Designing an antibody against cell adhesion molecule 3

The site considered here, on the Ig-like V-type domain of human cell adhesion molecule 3, mixes acidic, basic and nonpolar side chains, mostly on loops. A binder must cover this uneven surface while compensating for the water it strips from polar groups. The structures and binding effects described below were computed, and would need experiments to confirm them.

The target sequence was: NLSQDDSQPWTSDETVVAGGTVVLKCQVKDHEDSSLQWSNPAQQTLYFGEKRALRDNRIQLVTSTPHELSISISNVALADEGEYTCSIFTMPVRTAKSLVTV

The starting antibody Fv was: VH: QITLKESGPTLVKPTQTLTLTCTVSGFSVADHYVNWIRQPPGKALEWLGVILKFDIKFYNAAFMSRLTITKDNSKNQVVLTMNNMDPVDTATYYCARPLSKKNFSYFDYWGQGTLVTVSS VL: DIQMTQSPSSLSASVGDRVTITCKASQDIDKELAWYQQKPGKAPKLLIYDATTRHTGVPDRFSGSGYGTDFTFTISSLQPEDIATYFCQQEGLVSATFGQGTKLEIK

Predicted structure:
């Protein structure tokens, strides 16, 4: 490996109490003029950059910059538990996963 | 001058695969979002899918199992492939582009449309 | 998915009349709605986007209003060339939903 992959996004696992709010924060150093995306365990897109995809009022945008996509999910239930994916649409696509435990 | 034009077969038999090509002029398919939309006779428009920068694709969930959208930047073309055609898929098929890169589906630029009939 | 319920399904009016068409979204879509005009055998023409913004070259008699779930399209003084079907459309990346249309005829 000749270089550090500054285009690899990163996030962290989250633990949240049922009924609470979780924040999913995804960051990248070198966005390569690409957009970040959050998707849920069912692989549905929640946000693509600042654009809402899945219309669920519990899911709100917290931060959208070229280097960060952060969303919140309020009133979390057991059904929301699982592996959320942050993607950056570089060539190839790079992902980071956040395991949300309720 | 921005133009889009759909081309391909106008008659397809049930179970066959439809392939339509959208040829674009006045902008690059590498830089803009090209959508496919269809309209069955006398019915509402149905959005089928979009291809974005870097071959990112989003499809209407109702069609995603049999729908593929690809593009060829060198020919400035976007291709729709739809498997297992059925008579209910008879419609006028359009390719379209949003008015700007800031939105995905306010379609300002449309092709003339091509009627595809699915019958024996 | 979001359903767009448009009414009326058809409408007959006289030249000079004020015409109003409504569109109701099954969910709050803020202002993310467009209105189109479609004449027989032709592709739709974008008239209004973001609920209220008139597209370039669209005459002043066409206007839109609304926010959330209830949207209204108005032709302030109907002209003979306005005979067409009018559609609303919810803007979206993964789900762009169209209303069924309102067929507008001149009495």
């Amino acid at each position: 490996n000749l270089s550090q992959d500054d285009s690899q996004p990163w996030t962290s696992d989250e633990t949240v109490v049922a009924g609470g709010t979780v924040v999913l924060k995804c960051q990248v150093k070198d966005h390569e003029d690409s957009s970040l995306q959050w998707s849920n365990p069912a692989q549905q897109t929640l946000y693509f950059g600042e654009k809402r995809a899945l219309r669920d009022n519990r899911i709100q945008l917290v931060t959208s910059t070229p280097h960060e996509l952060s969303i919140s999910i309020s009133n979390v239930a057991l059904a929301d538990e699982g592996e959320y994916t942050c993607s950056i649409f570089t060539m190839p696509v790079r992902t980071a996963k956040s395991l949300v435990t309720v | 001058q921005i133009t889009l034009k759909e081309s391909g077969p106008t008659l397809v038999k049930p179970t066959q695969t439809l392939t339509l090509t959208c040829t674009v002029s006045g902008f690059s398919v590498a830089d803009h979002y090209v959508n496919w939309i269809r309209q069955p006779p006398g019915k509402a428009l149905e959005w089928l899918g979009v291809i974005l920068k870097f071959d990112i694709k989003f499809y209407n969930a109702a069609f995603m199992s049999r729908l593929t959208i690809t593009k060829d930047n060198s020919k400035n073309q976007v291709v729709l492939t739809m498997n297992n055609m059925d008579p209910v898929d008879t419609a006028t098929y359009y390719c379209a582009r949003p008015l700007s890169k800031k939105n995905f589906s306010y379609f300002d630029y449309w092709g003339q449309g091509t009627l595809v009939t699915v019958s024996s | 998915d979001i359903q767009m319920t448009q009414s009326p399904s058809s409408l007959s009016a006289s030249v000079g009349d004020r015409v109003t068409i409504t569109c109701k979204a099954s969910q709050d879509i803020d202002k993310e709605l467009a209105w189109y005009q479609q004449k027989p055998g032709k592709a739709p023409k974008l008239l209004i986007y973001d609920a209220t913004t008139r597209h370039t070259g669209v005459p002043d008699r066409f206007s839109g209003s609304g926010y959330g779930t209830d949207f209204t399209f108005t032709i302030s003084s109907l002209q003979p060339e306005d005979i067409a079907t009018y559609f609303c459309q919810q803007e979206g990346l993964v789900s762009a939903t169209f209303g069924q249309g309102t067929k507008l005829e001149i009495k």

HC and LC mark the binder's heavy and light chains, and residues without either label belong to the target. Numbering runs sequentially along each chain. Each variant was made from the working design, the best one up to that point.

The first variant put an acid into CDR-L3 with LC G92D. The starting design had no reliable pose, so the glycine's contacts were unknown. The predicted verdict was a loss. The variant could not be placed reliably either, leaving no structural explanation.

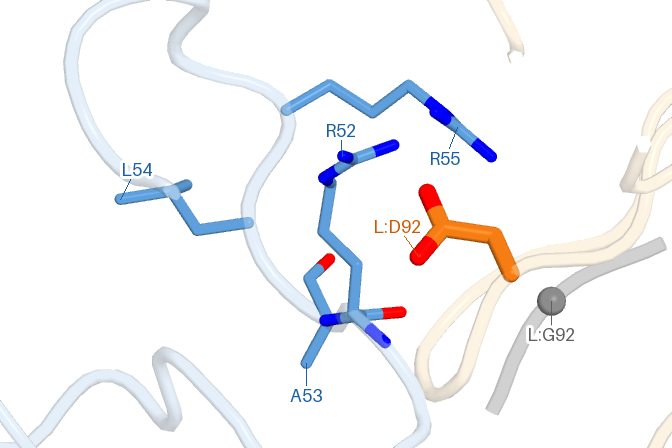
LC G92D is shown with target R52, A53, L54 and R55, with the old side chain gray, the new one orange and target residues blue, as in all close-ups. Only one of the repeated predictions is pictured each time, with dashes for its possible hydrogen bonds; the description keeps to bonds found in a majority of the models.

The next variant combined HC I56R and HC F58I in CDR-H2 with LC V94I in CDR-L3, all at positions with unknown contacts. Introducing them lowered predicted affinity. The pose remained uncertain, and the effects of the added charge, lost ring and larger side chain could not be separated.

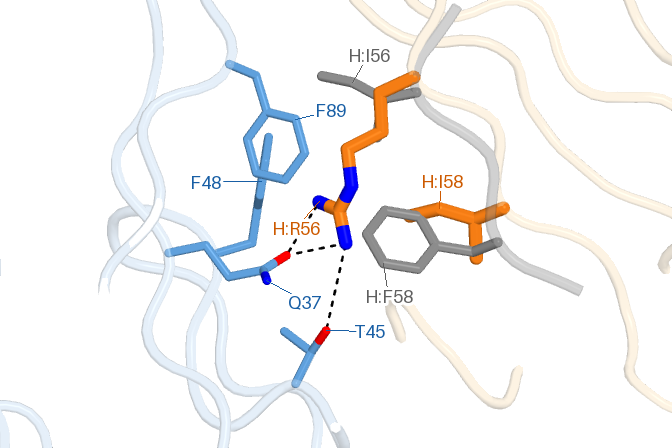
HC I56R and HC F58I are shown with target Q37, T45, F48 and F89.

LC I29V in CDR-L1 was then paired with LC G92I, again with no known partners for the old residues. The pair seemed unfavorable to modelled binding. No dependable pose emerged to explain why, and the starting sequence remained the working design.

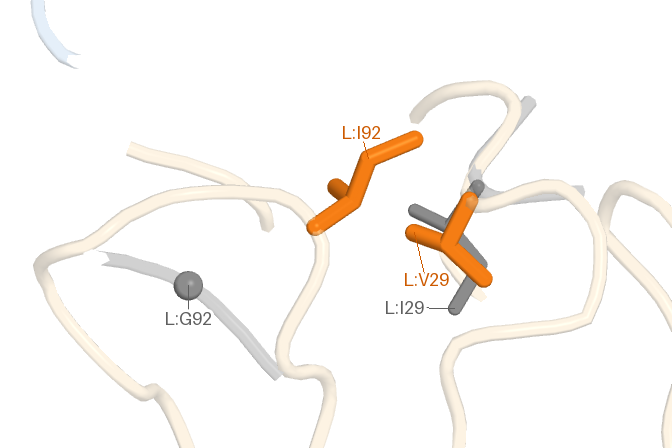
LC G92I and LC I29V are shown with the old binder laid onto the new pose.

Another variant paired LC G92I with HC I56Y, replacing a glycine and an isoleucine whose contacts were still undefined. In this variant, the predicted hold on the target was stronger, and both edits entered the working design. HC Y56 lay against F89 and hydrogen-bonded to the backbone of T90 and V93, while LC I92 rested along R52, A53, L54 and R55. Since LC G92I had also appeared in a losing pair, the tyrosine was a plausible anchor, although neither edit was tested alone.

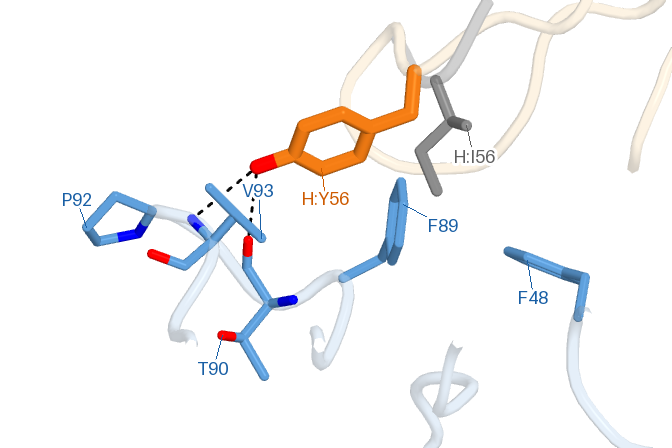
HC I56Y is shown with target F48, F89, T90, P92 and V93.

Next came HC S105L in CDR-H3, LC D30E in CDR-L1 and LC V94I. Of the old residues, only LC V94 had a steady partner, A53. The computed verdict was a large gain, and all three edits were kept. LC E30 formed a salt bridge with R52, LC I94 touched F48 as well as A53, and HC L105 made no lasting contact. Elsewhere, HC K102 gained a salt bridge with E50 and HC K53 lost one with D33. The longer reach of the two LC side chains may have helped, but the credit belonged to the group.

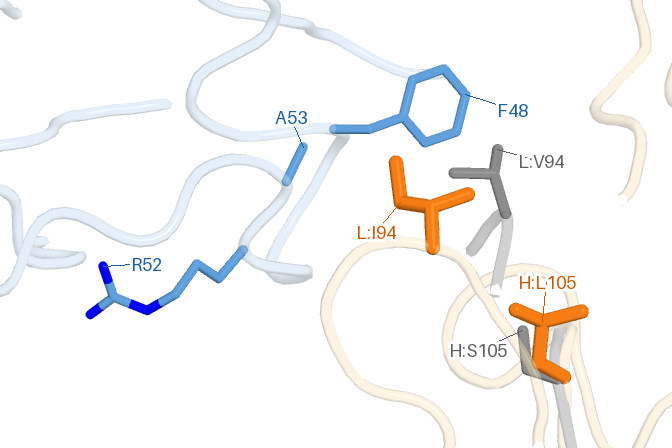
LC V94I and HC S105L are shown with target F48, R52 and A53, with the old binder laid onto the new pose.

HC Y56L, HC K101N and LC L93W followed. HC Y56 had contacted F89 and the T90 backbone, HC K101 in CDR-H3 had paired with D33, and LC L93 in CDR-L3 had lain along R52 to R55, sharing a backbone hydrogen bond with R52. Introducing these edits sharply lowered predicted affinity. HC L56 touched F48 and F89 without bonding to T90, HC N101 left D33, and LC W93 lost A53 and the backbone bond. The bulky indole may have disturbed the close backbone pairing, though losing the tyrosine ring could also have mattered.

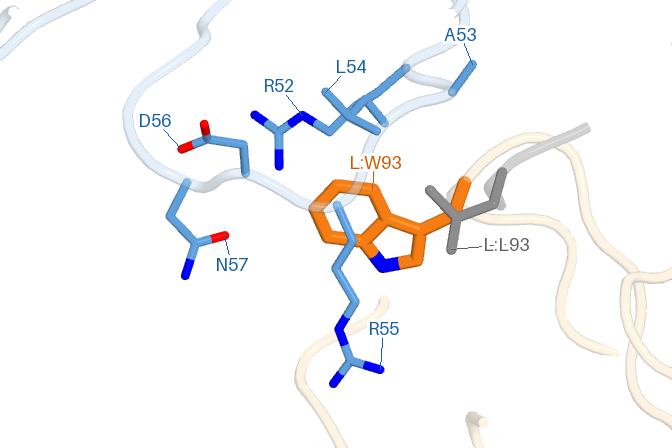
LC L93W is shown with target R52 through N57.

The next set was HC F54M, HC N103W and LC D28L. HC F54 in CDR-H2 had covered T90 and M91, HC N103 in CDR-H3 had hydrogen-bonded to K51, and the backbone of LC D28 in CDR-L1 had bonded to R55. The set appeared strongly unfavorable to predicted binding. HC M54 kept the same partners, but HC W103 and LC L28 only grazed theirs. Exchanging small polar residues for larger nonpolar ones beside basic side chains may have been costly, though no single edit could be blamed.

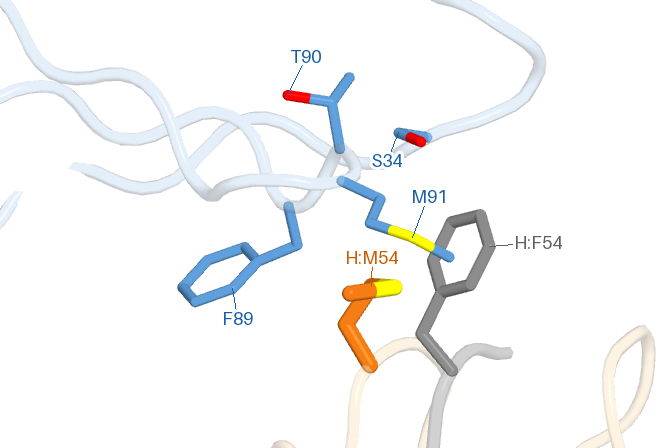
HC F54M is shown with target S34, F89, T90 and M91.

LC I92D was tried alone, replacing an isoleucine that by now only brushed R55. In this variant, the modelled hold was slightly stronger, and the edit joined the working design. LC D92 sat against R52 and formed a salt bridge with it, and the LC D28 backbone also bonded to R52. An acid plausibly suited this basic loop. Yet aspartate here had been unfavorable in the starting design, so its value apparently depended on the intervening edits.

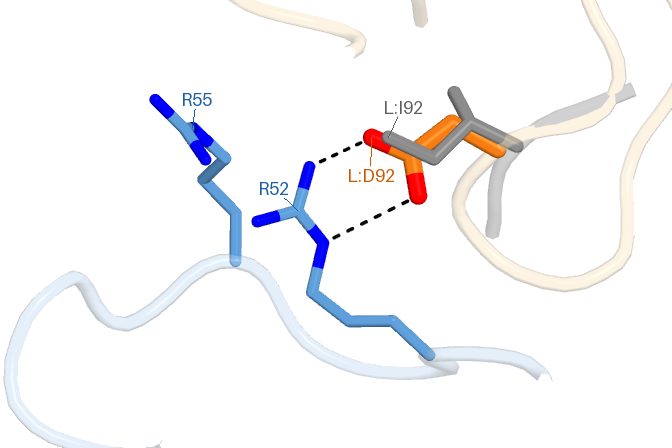
LC I92D is shown with target R52 and R55.

HC K53H, HC Y56I and LC D92G were then combined. HC K53 in CDR-H2 had engaged D33 and the E32 backbone, HC Y56 had contacted F89, T90 and M91, and LC D92 had paired with R52. The predicted verdict was a large loss. The pose shifted: HC H53 moved to F89 and M91, HC I56 kept only F89, and LC G92 had no stable partner. HC F54 and HC K101 also lost their contacts, suggesting that the edits together unseated the binder.

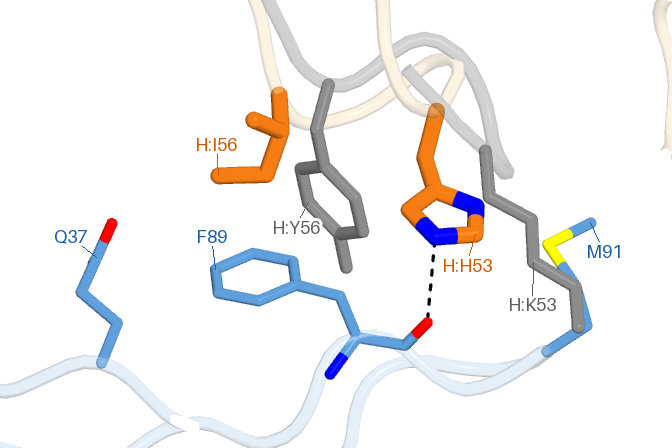
HC Y56I and HC K53H are shown with target Q37, F89 and M91, with the old binder laid onto the new pose.

HC Y56F removed just the hydroxyl from the tyrosine that touched F89 and M91 and bonded to the T90 backbone. Introducing it left predicted affinity about the same, so tyrosine stayed. HC F56 lay against F89 and V93 without the hydrogen bond, implying that the ring mattered more than the hydroxyl.

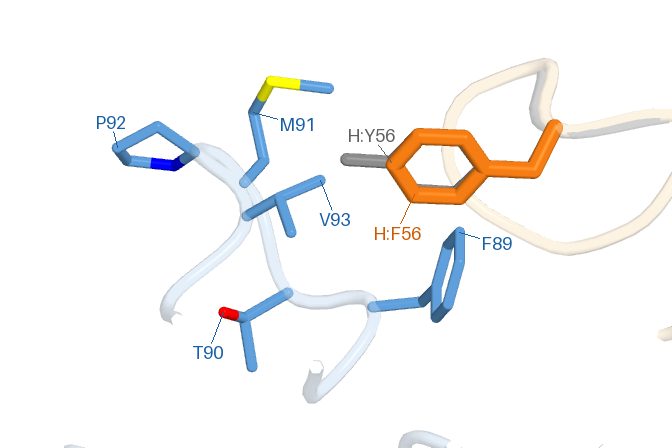
HC Y56F is shown with target F89 through V93.

HC L52W in CDR-H2 came with LC D28Q. The leucine had touched F48, and the aspartate's backbone had bonded to R52 and R55. The pair seemed inconsequential for computed binding and was not kept. HC W52 reached S34 and S35 as well as F48, and LC Q28 retained the R55 bond. LC D92 gained a salt bridge with R55 while HC K102 lost its own with E50, so gains and losses may have cancelled.

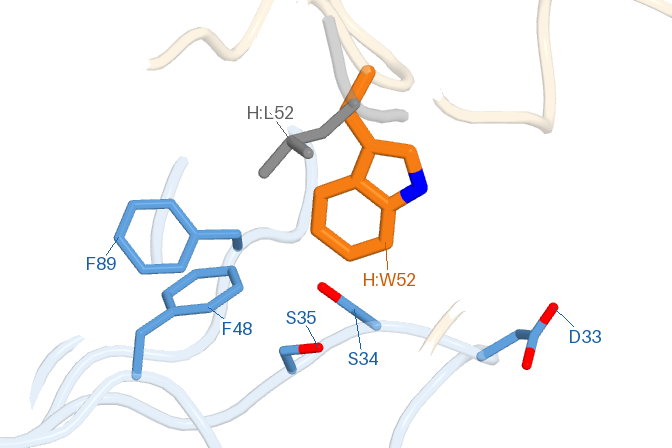
HC L52W is shown with target D33, S34, S35, F48 and F89.

HC K101N and LC D28Y replaced the lysine paired with D33 and that same backbone-bonded aspartate. In this variant, the predicted hold was essentially unchanged, and the working design stood. HC N101 lost D33, LC Y28 kept the backbone bond to R55, and both LC E30 and LC D92 gained salt bridges with R55. The lysine's bridge was probably either dispensable or compensated.

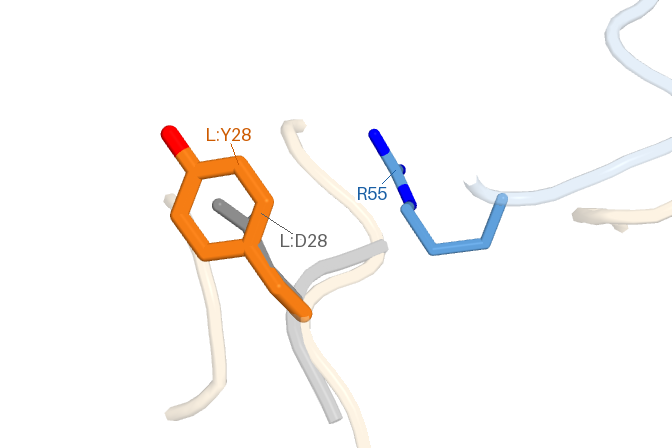
LC D28Y is shown with target R55.

HC N103Q lengthened the amide that had hydrogen-bonded to K51. The computed verdict was neutral, and asparagine stayed. HC Q103 only skimmed E50 and K51, HC K102 lost its salt bridge with E50, and HC Y33 gained a hydrogen bond to S35. The bond to K51 thus appeared replaceable.

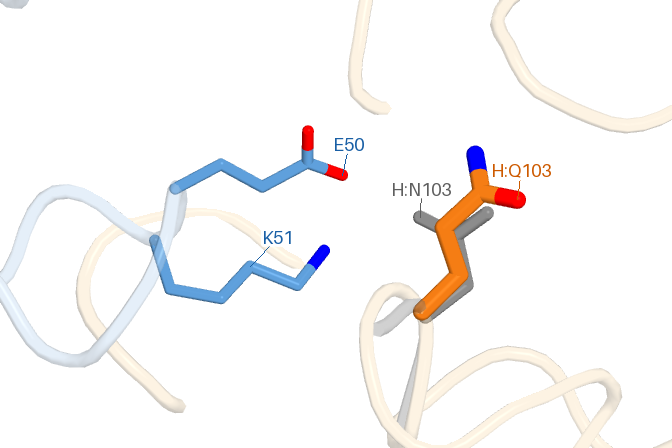
HC N103Q is shown with target E50 and K51.

LC E30K reversed the charge of a glutamate paired with R52. Introducing it kept predicted affinity about level, and it was not adopted. LC K30 sat near the like-charged R52, so the contacts did not explain this tolerance. The result cautioned against crediting the earlier large gain to this salt bridge alone.

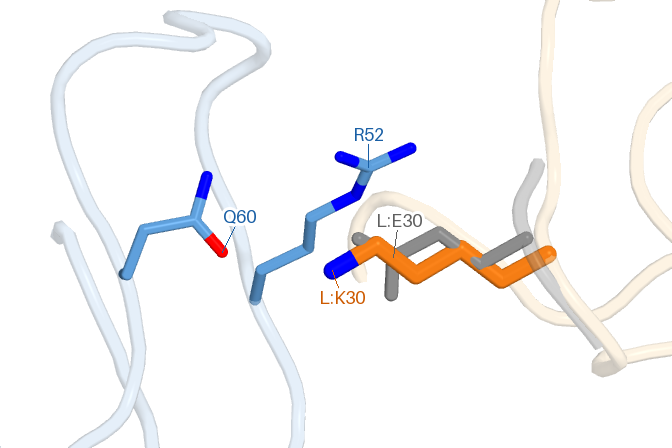
LC E30K is shown with target R52 and Q60.

The best design overall carried HC I56Y, HC S105L, LC D30E, LC G92D and LC V94I. It had a confidently modelled interface and was predicted to bind far better than the start.

Its sequence was: VH: QITLKESGPTLVKPTQTLTLTCTVSGFSVADHYVNWIRQPPGKALEWLGVILKFDYKFYNAAFMSRLTITKDNSKNQVVLTMNNMDPVDTATYYCARPLSKKNFLYFDYWGQGTLVTVSS VL: DIQMTQSPSSLSASVGDRVTITCKASQDIEKELAWYQQKPGKAPKLLIYDATTRHTGVPDRFSGSGYGTDFTFTISSLQPEDIATYFCQQEDLISATFGQGTKLEIK

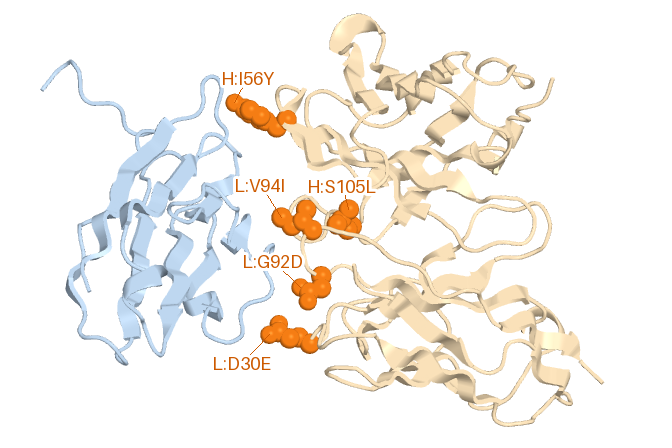
The whole final complex is shown with the target pale blue, the binder pale orange and the side chains that differ from the start as orange spheres.

Taken together, the predictions favored an aromatic ring, tyrosine or phenylalanine, at HC 56 against F89. Nonpolar contacts surrounded it, with HC F54 on T90 and M91, and HC L52, HC F58 and HC F104 on F48. Along the basic loop from K51 to R55, they favored aliphatic LC L93 and LC I94, with their backbones bonded to R52, and, slightly, an acid at LC 92 once the pose was established. LC E32 and LC E91 paired with K51, and HC K53 with D33, though none was tested alone. LC 28, LC 30, HC 52, HC 101 and HC 103 each tolerated some change. The predictions disfavored combinations that removed the HC 56 ring or put tryptophan at LC 93 or HC 103, and they did not consistently reward an extra salt bridge.